# Design review: a minibinder for Bacillus subtilis YrdN

The binder covers a surface of the probable tautomerase YrdN that is built mostly from loops and mixes charged side chains with prolines and aromatic rings.

Target sequence: PLLRFDLIEGRDQSSLKKLLDVAHNVVVEAFDVPQQDRYQIVHEHPENHMIIEDTGLGFNRTKNLVVLSVTSKSRPEEKKQKFYRLLAERLESECGIASTDLIVSIVENDNADWSFGLGEAQFLTGKL

Starting binder, 71 residues: DEDESEEDRDYRRFLELARRLRRLAREMDRRGMSVEEKRAFFEEHMGDVGSELIYRHFENYLEDGTLNFFA

In silico complex, binder last:
Amino acid sequence: PLLRFDLIEGRDQSSLKKLLDVAHNVVVEAFDVPQQDRYQIVHEHPENHMIIEDTGLGFNRTKNLVVLSVTSKSRPEEKKQKFYRLLAERLESECGIASTDLIVSIVENDNADWSFGLGEAQFLTGKL
Amino acid sequence: DEDESEEDRDYRRFLELARRLRRLAREMDRRGMSVEEKRAFFEEHMGDVGSELIYRHFENYLEDGTLNFFA
């Protein structure tokens, strides 16, 4: 899966690295991908460039907010639920990020929607 | 290459096994096999693959028909 993290600025490099490592380990465990299937991009923003509310669910967001956009091939609902649960648990225990600061959105695509390089669709050529 | 790391060899083996399982699953689907027939076919053609990840993907395939090893 391709993971894009939209964060409020202010974390140091070691905290960012830990966040990315923890998130990747959860992807591996929940979606059964090999360790080498790792694609992560971090975007940091001034606080006033991120407007993230709670849809009336009663959450308080803080500067530790993590908005995670995931592009992946299809996974069953159960694995997506496992992903949300494990990610929230591990970001809290390992990174100090409250579960009320984590938002995840998944967009599913198919084999034809990926090119890893060379102008090829490697899932269609059979290389993957 | 004899200088290849153990990690690189394991990943290359996983890639080969993933391709084999994908081909096998296409054949299982084409023949309309039952779950029991699929298990027997897997054992016959894959043998002891030594990869927990490949076995988990096979079980996922038996349950919902998907083989999404990557992405």
């Amino acid at each position: 899966p391709l993971l894009r993290f939209d964060l409020i600025e202010g974390r140091d490099q070691s905290s960012l690295k830990k966040l990315l490592d923890v998130a990747h380990n959860v992807v591996v465990e929940a979606f059964d991908v090999p360790q080498q299937d790792r694609y992560q991009i971090v975007h940091e923003h001034p606080e006033n460039h991120m407007i993230i509310e709670d849809t009336g669910l009663g959450f308080n967001r803080t500067k530790n907010l993590v908005v995670l956009s995931v592009t992946s091939k299809s996974r069953p609902e159960e694995k997506k639920q496992k992903f949300y649960r494990l990610l929230a648990e591990r970001l809290e225990s390992e990174c100090g990020i409250a579960s009320t600061d984590l938002i995840v959105s998944i967009v599913e695509n198919d084999n034809a929607d990926w090119s890893f390089g060379l102008g090829e669709a490697q899932f269609l050529t059979g290389k993957l | 290459d004899e200088d290849e790391s153990e990690e690189d060899r394991d990943y290359r083996r996983f890639l080969e096994l993933a391709r084999r399982l994908r081909r096998l699953a296409r054949e299982m689907d084409r023949r309309g096999m039952s779950v029991e027939e699929k298990r027997a076919f897997f054992e016959e053609h894959m043998g002891d693959v030594g990869s927990e990840l490949i076995y988990r993907h096979f079980e996922n395939y038996l349950e919902d028909g998907t083989l999404n090893f990557f992405a």

At the start, binder helices 1 and 3 meet target Asp32, Pro34 and Gln36, while the binder's tail runs along target Lys73 to Arg75. All structures and binding changes here are computed, not measured.

## Tyrosine 11 to phenylalanine, alanine 18 to serine, tyrosine 55 to arginine, threonine 66 to arginine

Of these binder residues, only Tyr11 makes steady contact, against target Pro34 and Gln36. The swaps yield a slightly tighter predicted binder and are kept. Phe11 retains both contacts and Arg66 hydrogen bonds to target Ser74, but this design cannot apportion credit.

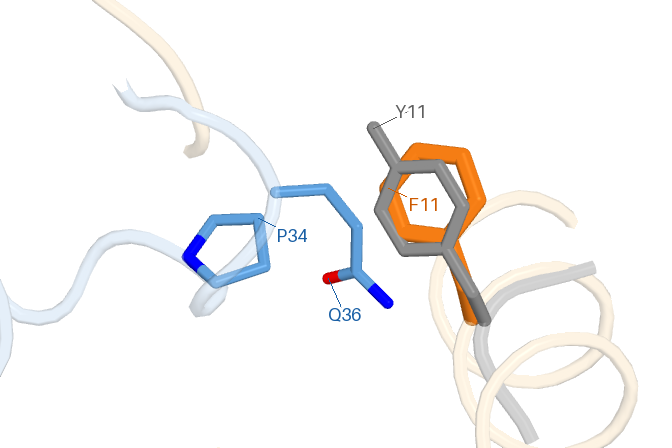
Tyrosine 11 to phenylalanine by target Pro34 and Gln36, with the old side chain gray, the new orange and the target blue. Only one of the repeated predictions is pictured each time, with dashes for its possible hydrogen bonds; the text follows the consensus of the predictions, so the two can differ.

## Arginine 19 to aspartate, phenylalanine 70 to aspartate

Binder Arg19 hydrogen bonds to the backbone of target Lys127, and Phe70 rests against target Pro34, Phe123 and Leu128. Carrying both swaps, the binder is expected to attach far less firmly, so they are dropped. No reliable pose emerges, plausibly because a carboxylate suits that hydrophobic patch poorly.

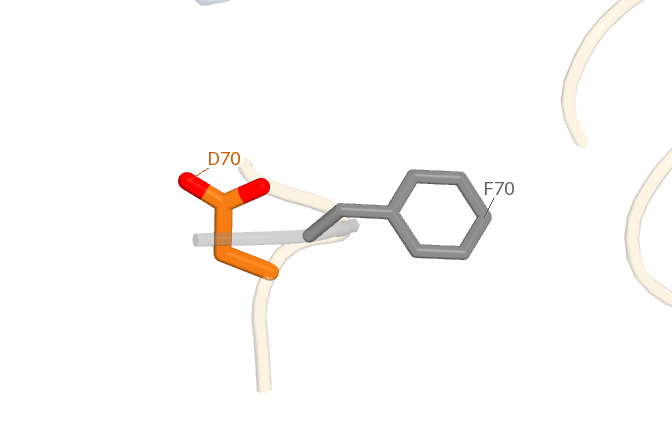
Phenylalanine 70 to aspartate, with the old binder laid onto the new pose and no target residue near enough to draw.

## Leucine 15 to phenylalanine, histidine 57 to tyrosine, asparagine 60 to aspartate, asparagine 68 to glutamate

Binder Leu15 touches target Leu128, His57 and Asn60 bond to target Asp32, and Asn68 holds the backbone of target Ser74. This form is predicted to grip far less tightly and is discarded. Its placement is uncertain, though Asp60 might repel target Asp32.

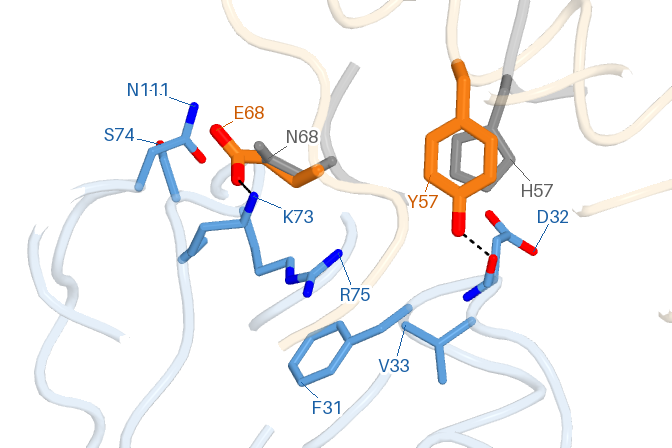
Asparagine 68 to glutamate and histidine 57 to tyrosine, with target Asp32, Lys73, Ser74 and Arg75.

## Histidine 57 to arginine

Binder His57 lies against target Asp32 and hydrogen bonds to its backbone. The computed call is unfavorable, and histidine stays. Arginine gives no dependable pose, suggesting that an opposite charge alone is insufficient here.

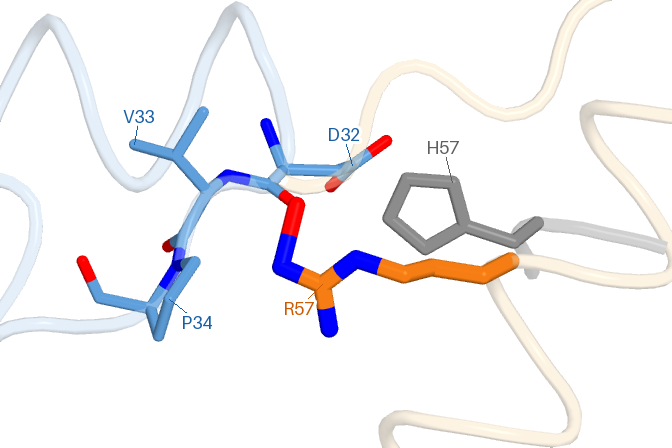
Histidine 57 to arginine, with target Asp32, Val33 and Pro34.

## Leucine 53 to serine

Binder Leu53, in helix 3, also leans on target Asp32. The predicted outlook is neutral, and leucine remains. Serine only grazes that residue, but contacts gained elsewhere, including binder Arg22 with target Gly126 and Leu128, may compensate.

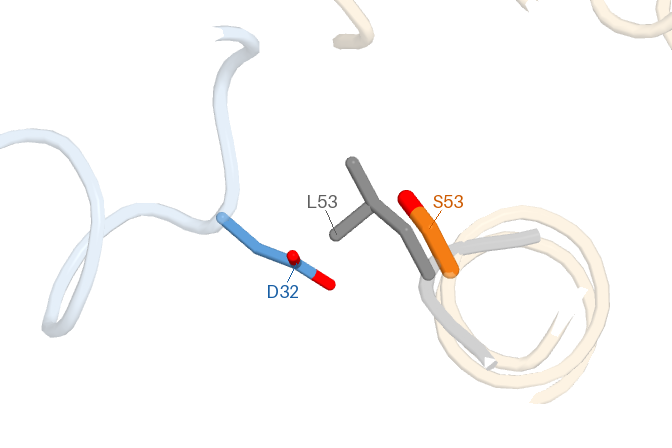
Leucine 53 to serine beside target Asp32.

## Glutamate 7 to threonine, phenylalanine 11 to tyrosine, asparagine 68 to tryptophan, alanine 71 to methionine

Binder Glu7 brushes target Gln36, which Phe11 also contacts, while Asn68 and Ala71 hold the target's Lys73 to Arg75 stretch. Modelled engagement falls slightly below the best design so far, and nothing is kept. Met71 reaches additional target residues, including Pro1, Tyr39 and Phe116, while Trp68 loses a backbone bond to target Arg75. Wider contact does not ensure a better prediction.

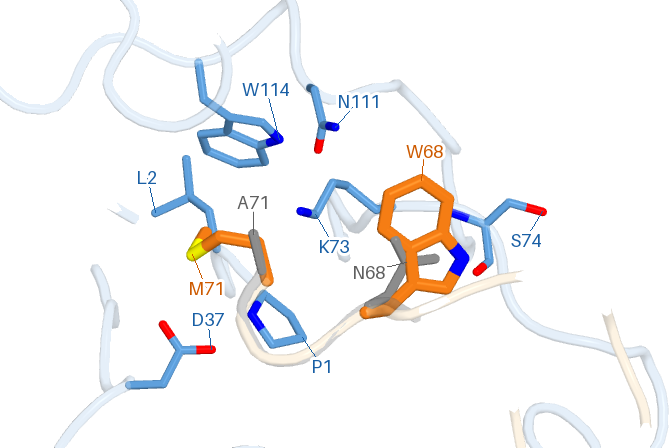
Alanine 71 to methionine and asparagine 68 to tryptophan, with target Pro1, Lys73, Ser74 and Trp114.

## Phenylalanine 11 to histidine, arginine 19 to aspartate, histidine 57 to lysine, aspartate 64 to valine

The original residues meet target Pro34, Lys127, Asp32 and, faintly, Pro76, respectively. The swaps yield a far looser predicted binder and are rejected. Without a trustworthy pose the cause is unclear, although three established contacts are altered at once.

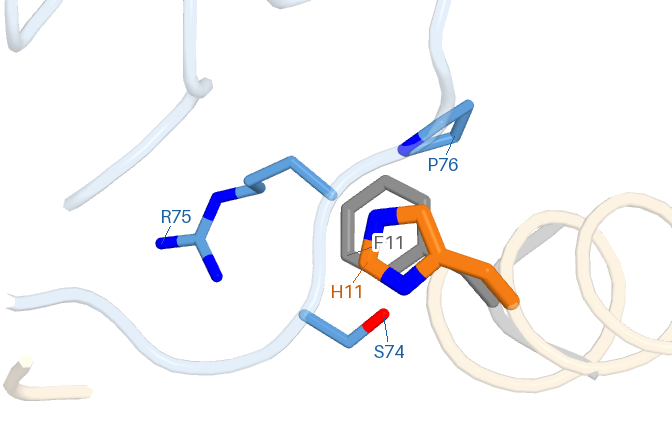
Phenylalanine 11 to histidine, with the old binder laid onto the new pose near target Ser74, Arg75 and Pro76.

## Arginine 66 to glutamate

Arg66, in the binder's tail, hydrogen bonds to target Ser74. Carrying glutamate, the binder is expected to attach about as firmly, and arginine stays. Glu66 hardly reaches that serine, so the bond seems dispensable.

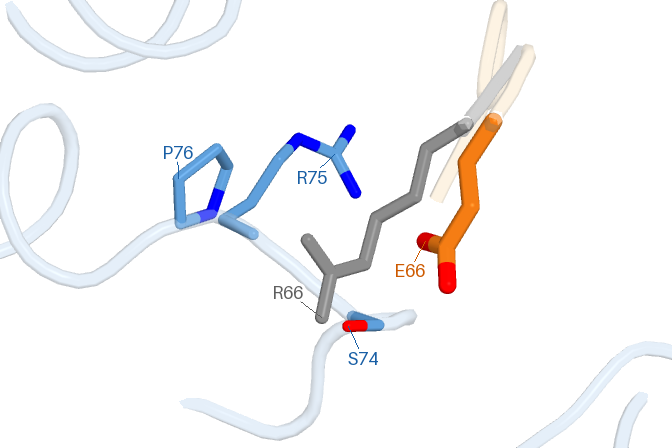
Arginine 66 to glutamate, with target Ser74, Arg75 and Pro76.

## Arginine 66 to methionine

Binder Arg66 also lies against target Ser74. The methionine form is predicted to grip about as tightly and is not adopted. Met66 rests on target Ser74 and Arg75 without the hydrogen bond, suggesting that charge matters little here.

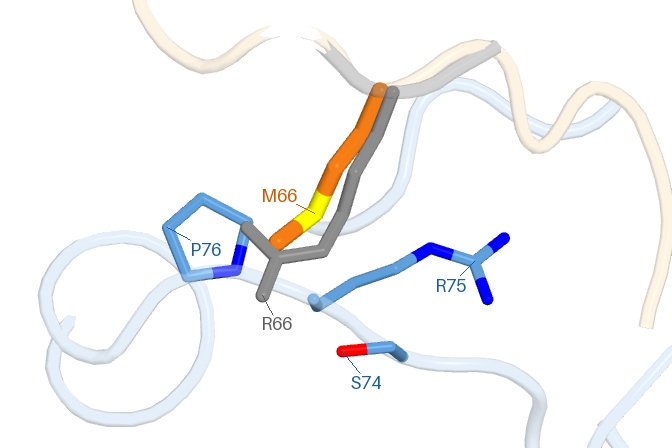
Arginine 66 to methionine, with target Ser74, Arg75 and Pro76.

## Glycine 50 to threonine, histidine 57 to asparagine

Gly50, in a binder loop, has no steady target contact, while His57 touches and bonds to target Asp32. The computed call is strongly favorable, and both swaps carry forward. Asn57 keeps the bond to the target backbone with less bulk, and binder Phe70 gains contact with target Tyr39 and a backbone bond to target Lys73. The smaller amide may let the binder seat better, or Thr50, still without steady contact, may stiffen its loop. Neither swap is tested alone.

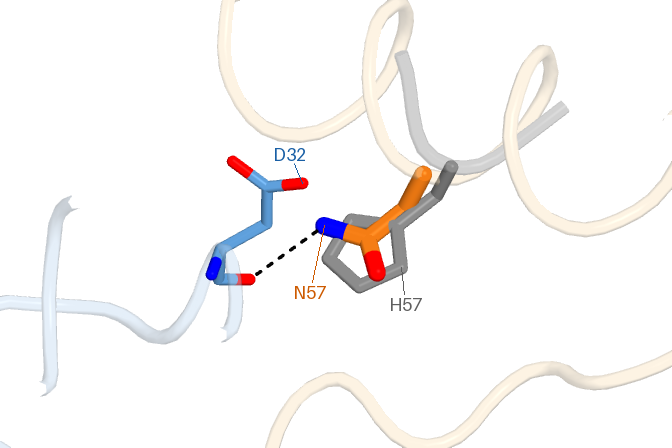
Histidine 57 to asparagine beside target Asp32.

## Asparagine 57 to arginine

Binder Asn57 bonds to the backbone of target Asp32. The predicted outlook is strongly negative, so asparagine stays. Arginine again leaves the pose unresolved, perhaps because it is too long for this close approach.

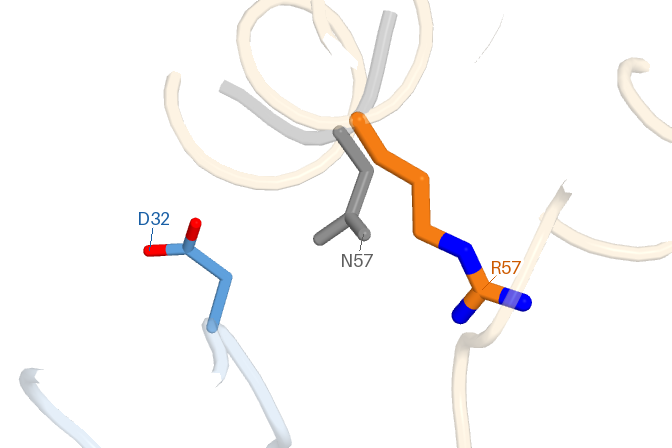
Asparagine 57 to arginine, with target Asp32.

## Phenylalanine 11 to leucine, arginine 19 to asparagine, asparagine 68 to tyrosine, phenylalanine 70 to tyrosine

Both binder phenylalanines touch target Pro34, while Arg19 and Asn68 bond to the target backbone at Lys127 and Ser74. Modelled engagement is greatly reduced, and the swaps are dropped. Leu11 loses target Pro34 and both of those bonds disappear. These losses may outweigh the new hydrogen bonds from Tyr70 to target Gln36 and Tyr39.

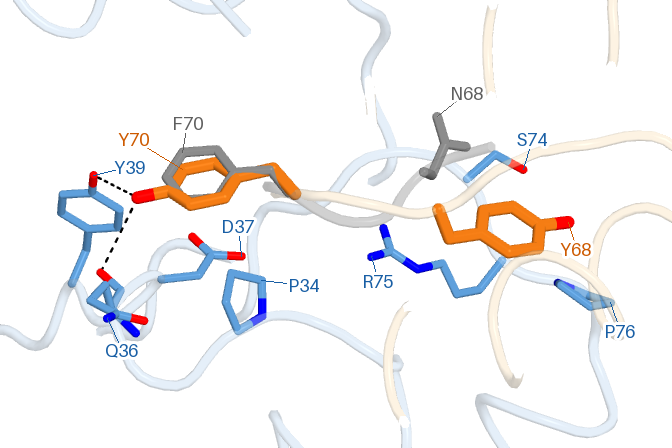
Phenylalanine 70 to tyrosine and asparagine 68 to tyrosine, with target Pro34, Gln36, Tyr39 and Arg75.

## Arginine 66 to threonine, asparagine 68 to serine

Both binder residues hydrogen bond to target Ser74. The swaps yield a slightly looser predicted binder and are set aside. Thr66 only skims the target, and Ser68 keeps its hydrogen bonds but loses contact with target Lys73. Given the tolerance at position 66, the shorter Ser68 is the likelier cause.

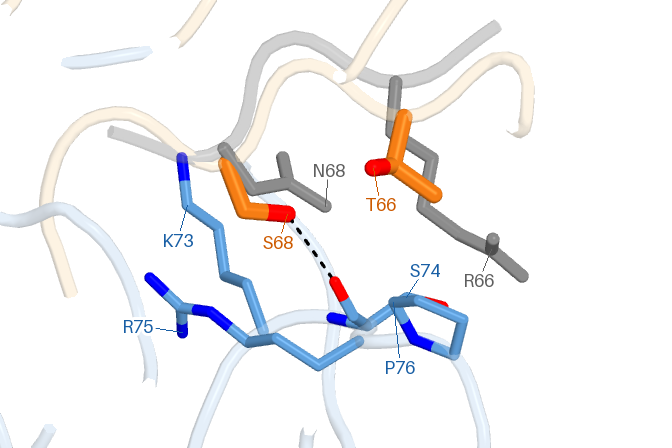
Asparagine 68 to serine and arginine 66 to threonine along target Lys73 to Pro76.

## Phenylalanine 14 to tyrosine

Binder Phe14, in helix 1, sits against target Pro34. Carrying tyrosine, the binder is expected to attach more firmly, making this the best design so far. The ring keeps its contact, and binder Asp64 and Arg66 settle against target Pro76 and Arg75. The hydroxyl shows no target partner, so the contacts do not clearly explain the gain.

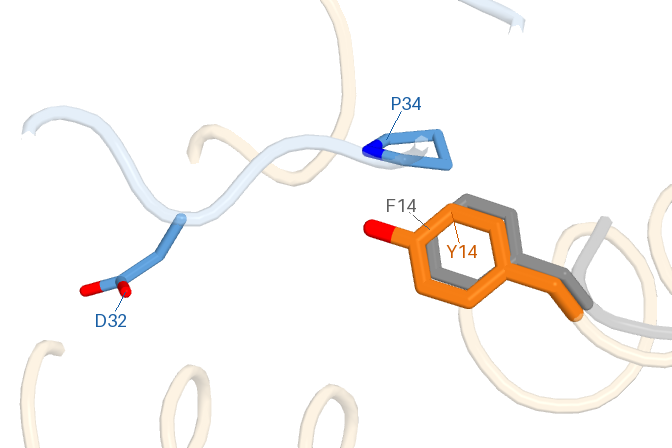
Phenylalanine 14 to tyrosine, with target Asp32 and Pro34.

## Phenylalanine 11 to tyrosine

Binder Phe11 covers target Pro34 and Gln36. The tyrosine form is predicted to grip less tightly, so phenylalanine stays. Tyr11 touches the same residues, but binder Leu15 loses target Leu128, and Phe70 loses target Asp37 and Tyr39. The hydroxyl may disturb neighboring packing.

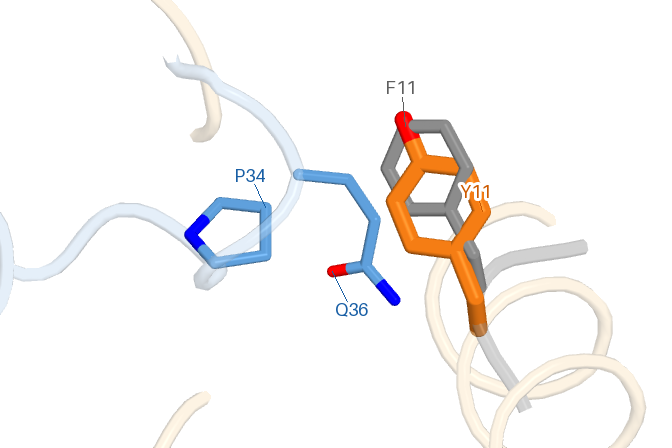
Phenylalanine 11 to tyrosine, with target Pro34 and Gln36.

## Arginine 66 to isoleucine

Binder Arg66 now contacts target Ser74 and Arg75. The computed call is neutral, and arginine is retained. Ile66 makes only glancing contact, again suggesting that this side chain contributes little.

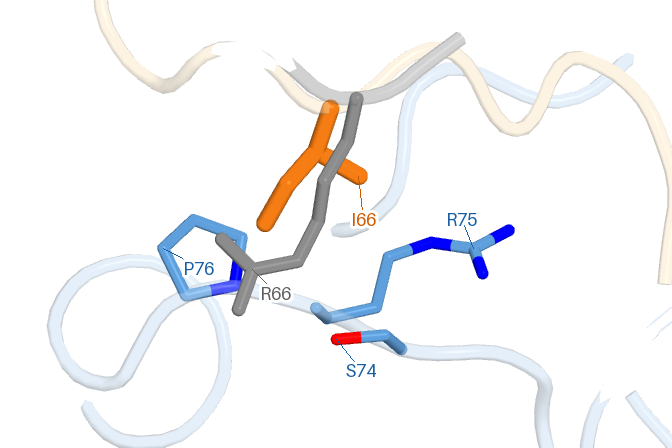
Arginine 66 to isoleucine, with target Ser74, Arg75 and Pro76.

## The resulting binder and what the target wants

The best design overall: DEDESEEDRDFRRYLELSRRLRRLAREMDRRGMSVEEKRAFFEEHMGDVTSELIRRNFENYLEDGRLNFFA

It carries Phe11, Tyr14, Ser18, Thr50, Arg55, Asn57 and Arg66. It is predicted to bind far better than the start, with moderate confidence in the interface.

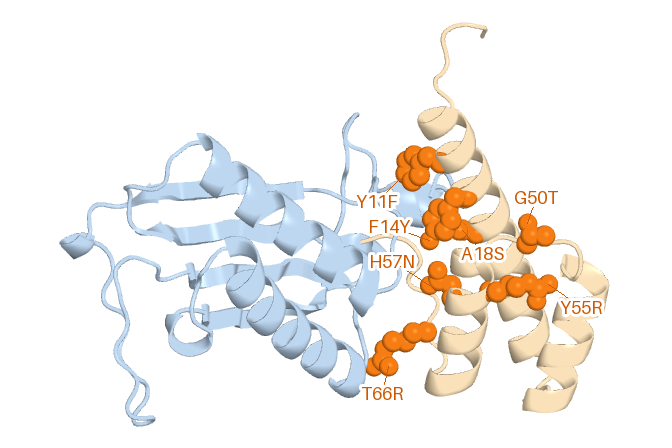
The final complex, with the target pale blue, the binder pale orange and changed side chains as orange spheres.

The predictions favor aromatic rings around target Pro34: phenylalanine at binder position 11 and tyrosine at 14, each supported by a single swap. Beside target Asp32, they favor a compact, neutral hydrogen bond donor at 57, with asparagine doing best in combination with Thr50, and they disfavor arginine.

They also favor keeping binder Arg19 and Asn68 bonded to the target backbone, Asn60 between target Asp32 and Lys79, and Phe70 on the hydrophobic patch, with Ala71 pairing its backbone with target Lys73. Designs with acidic residues at 19, 60, 68 or 70 fare far worse, although this evidence comes entirely from combined swaps. Binder position 66, and to a less tested extent 53, appear free to vary.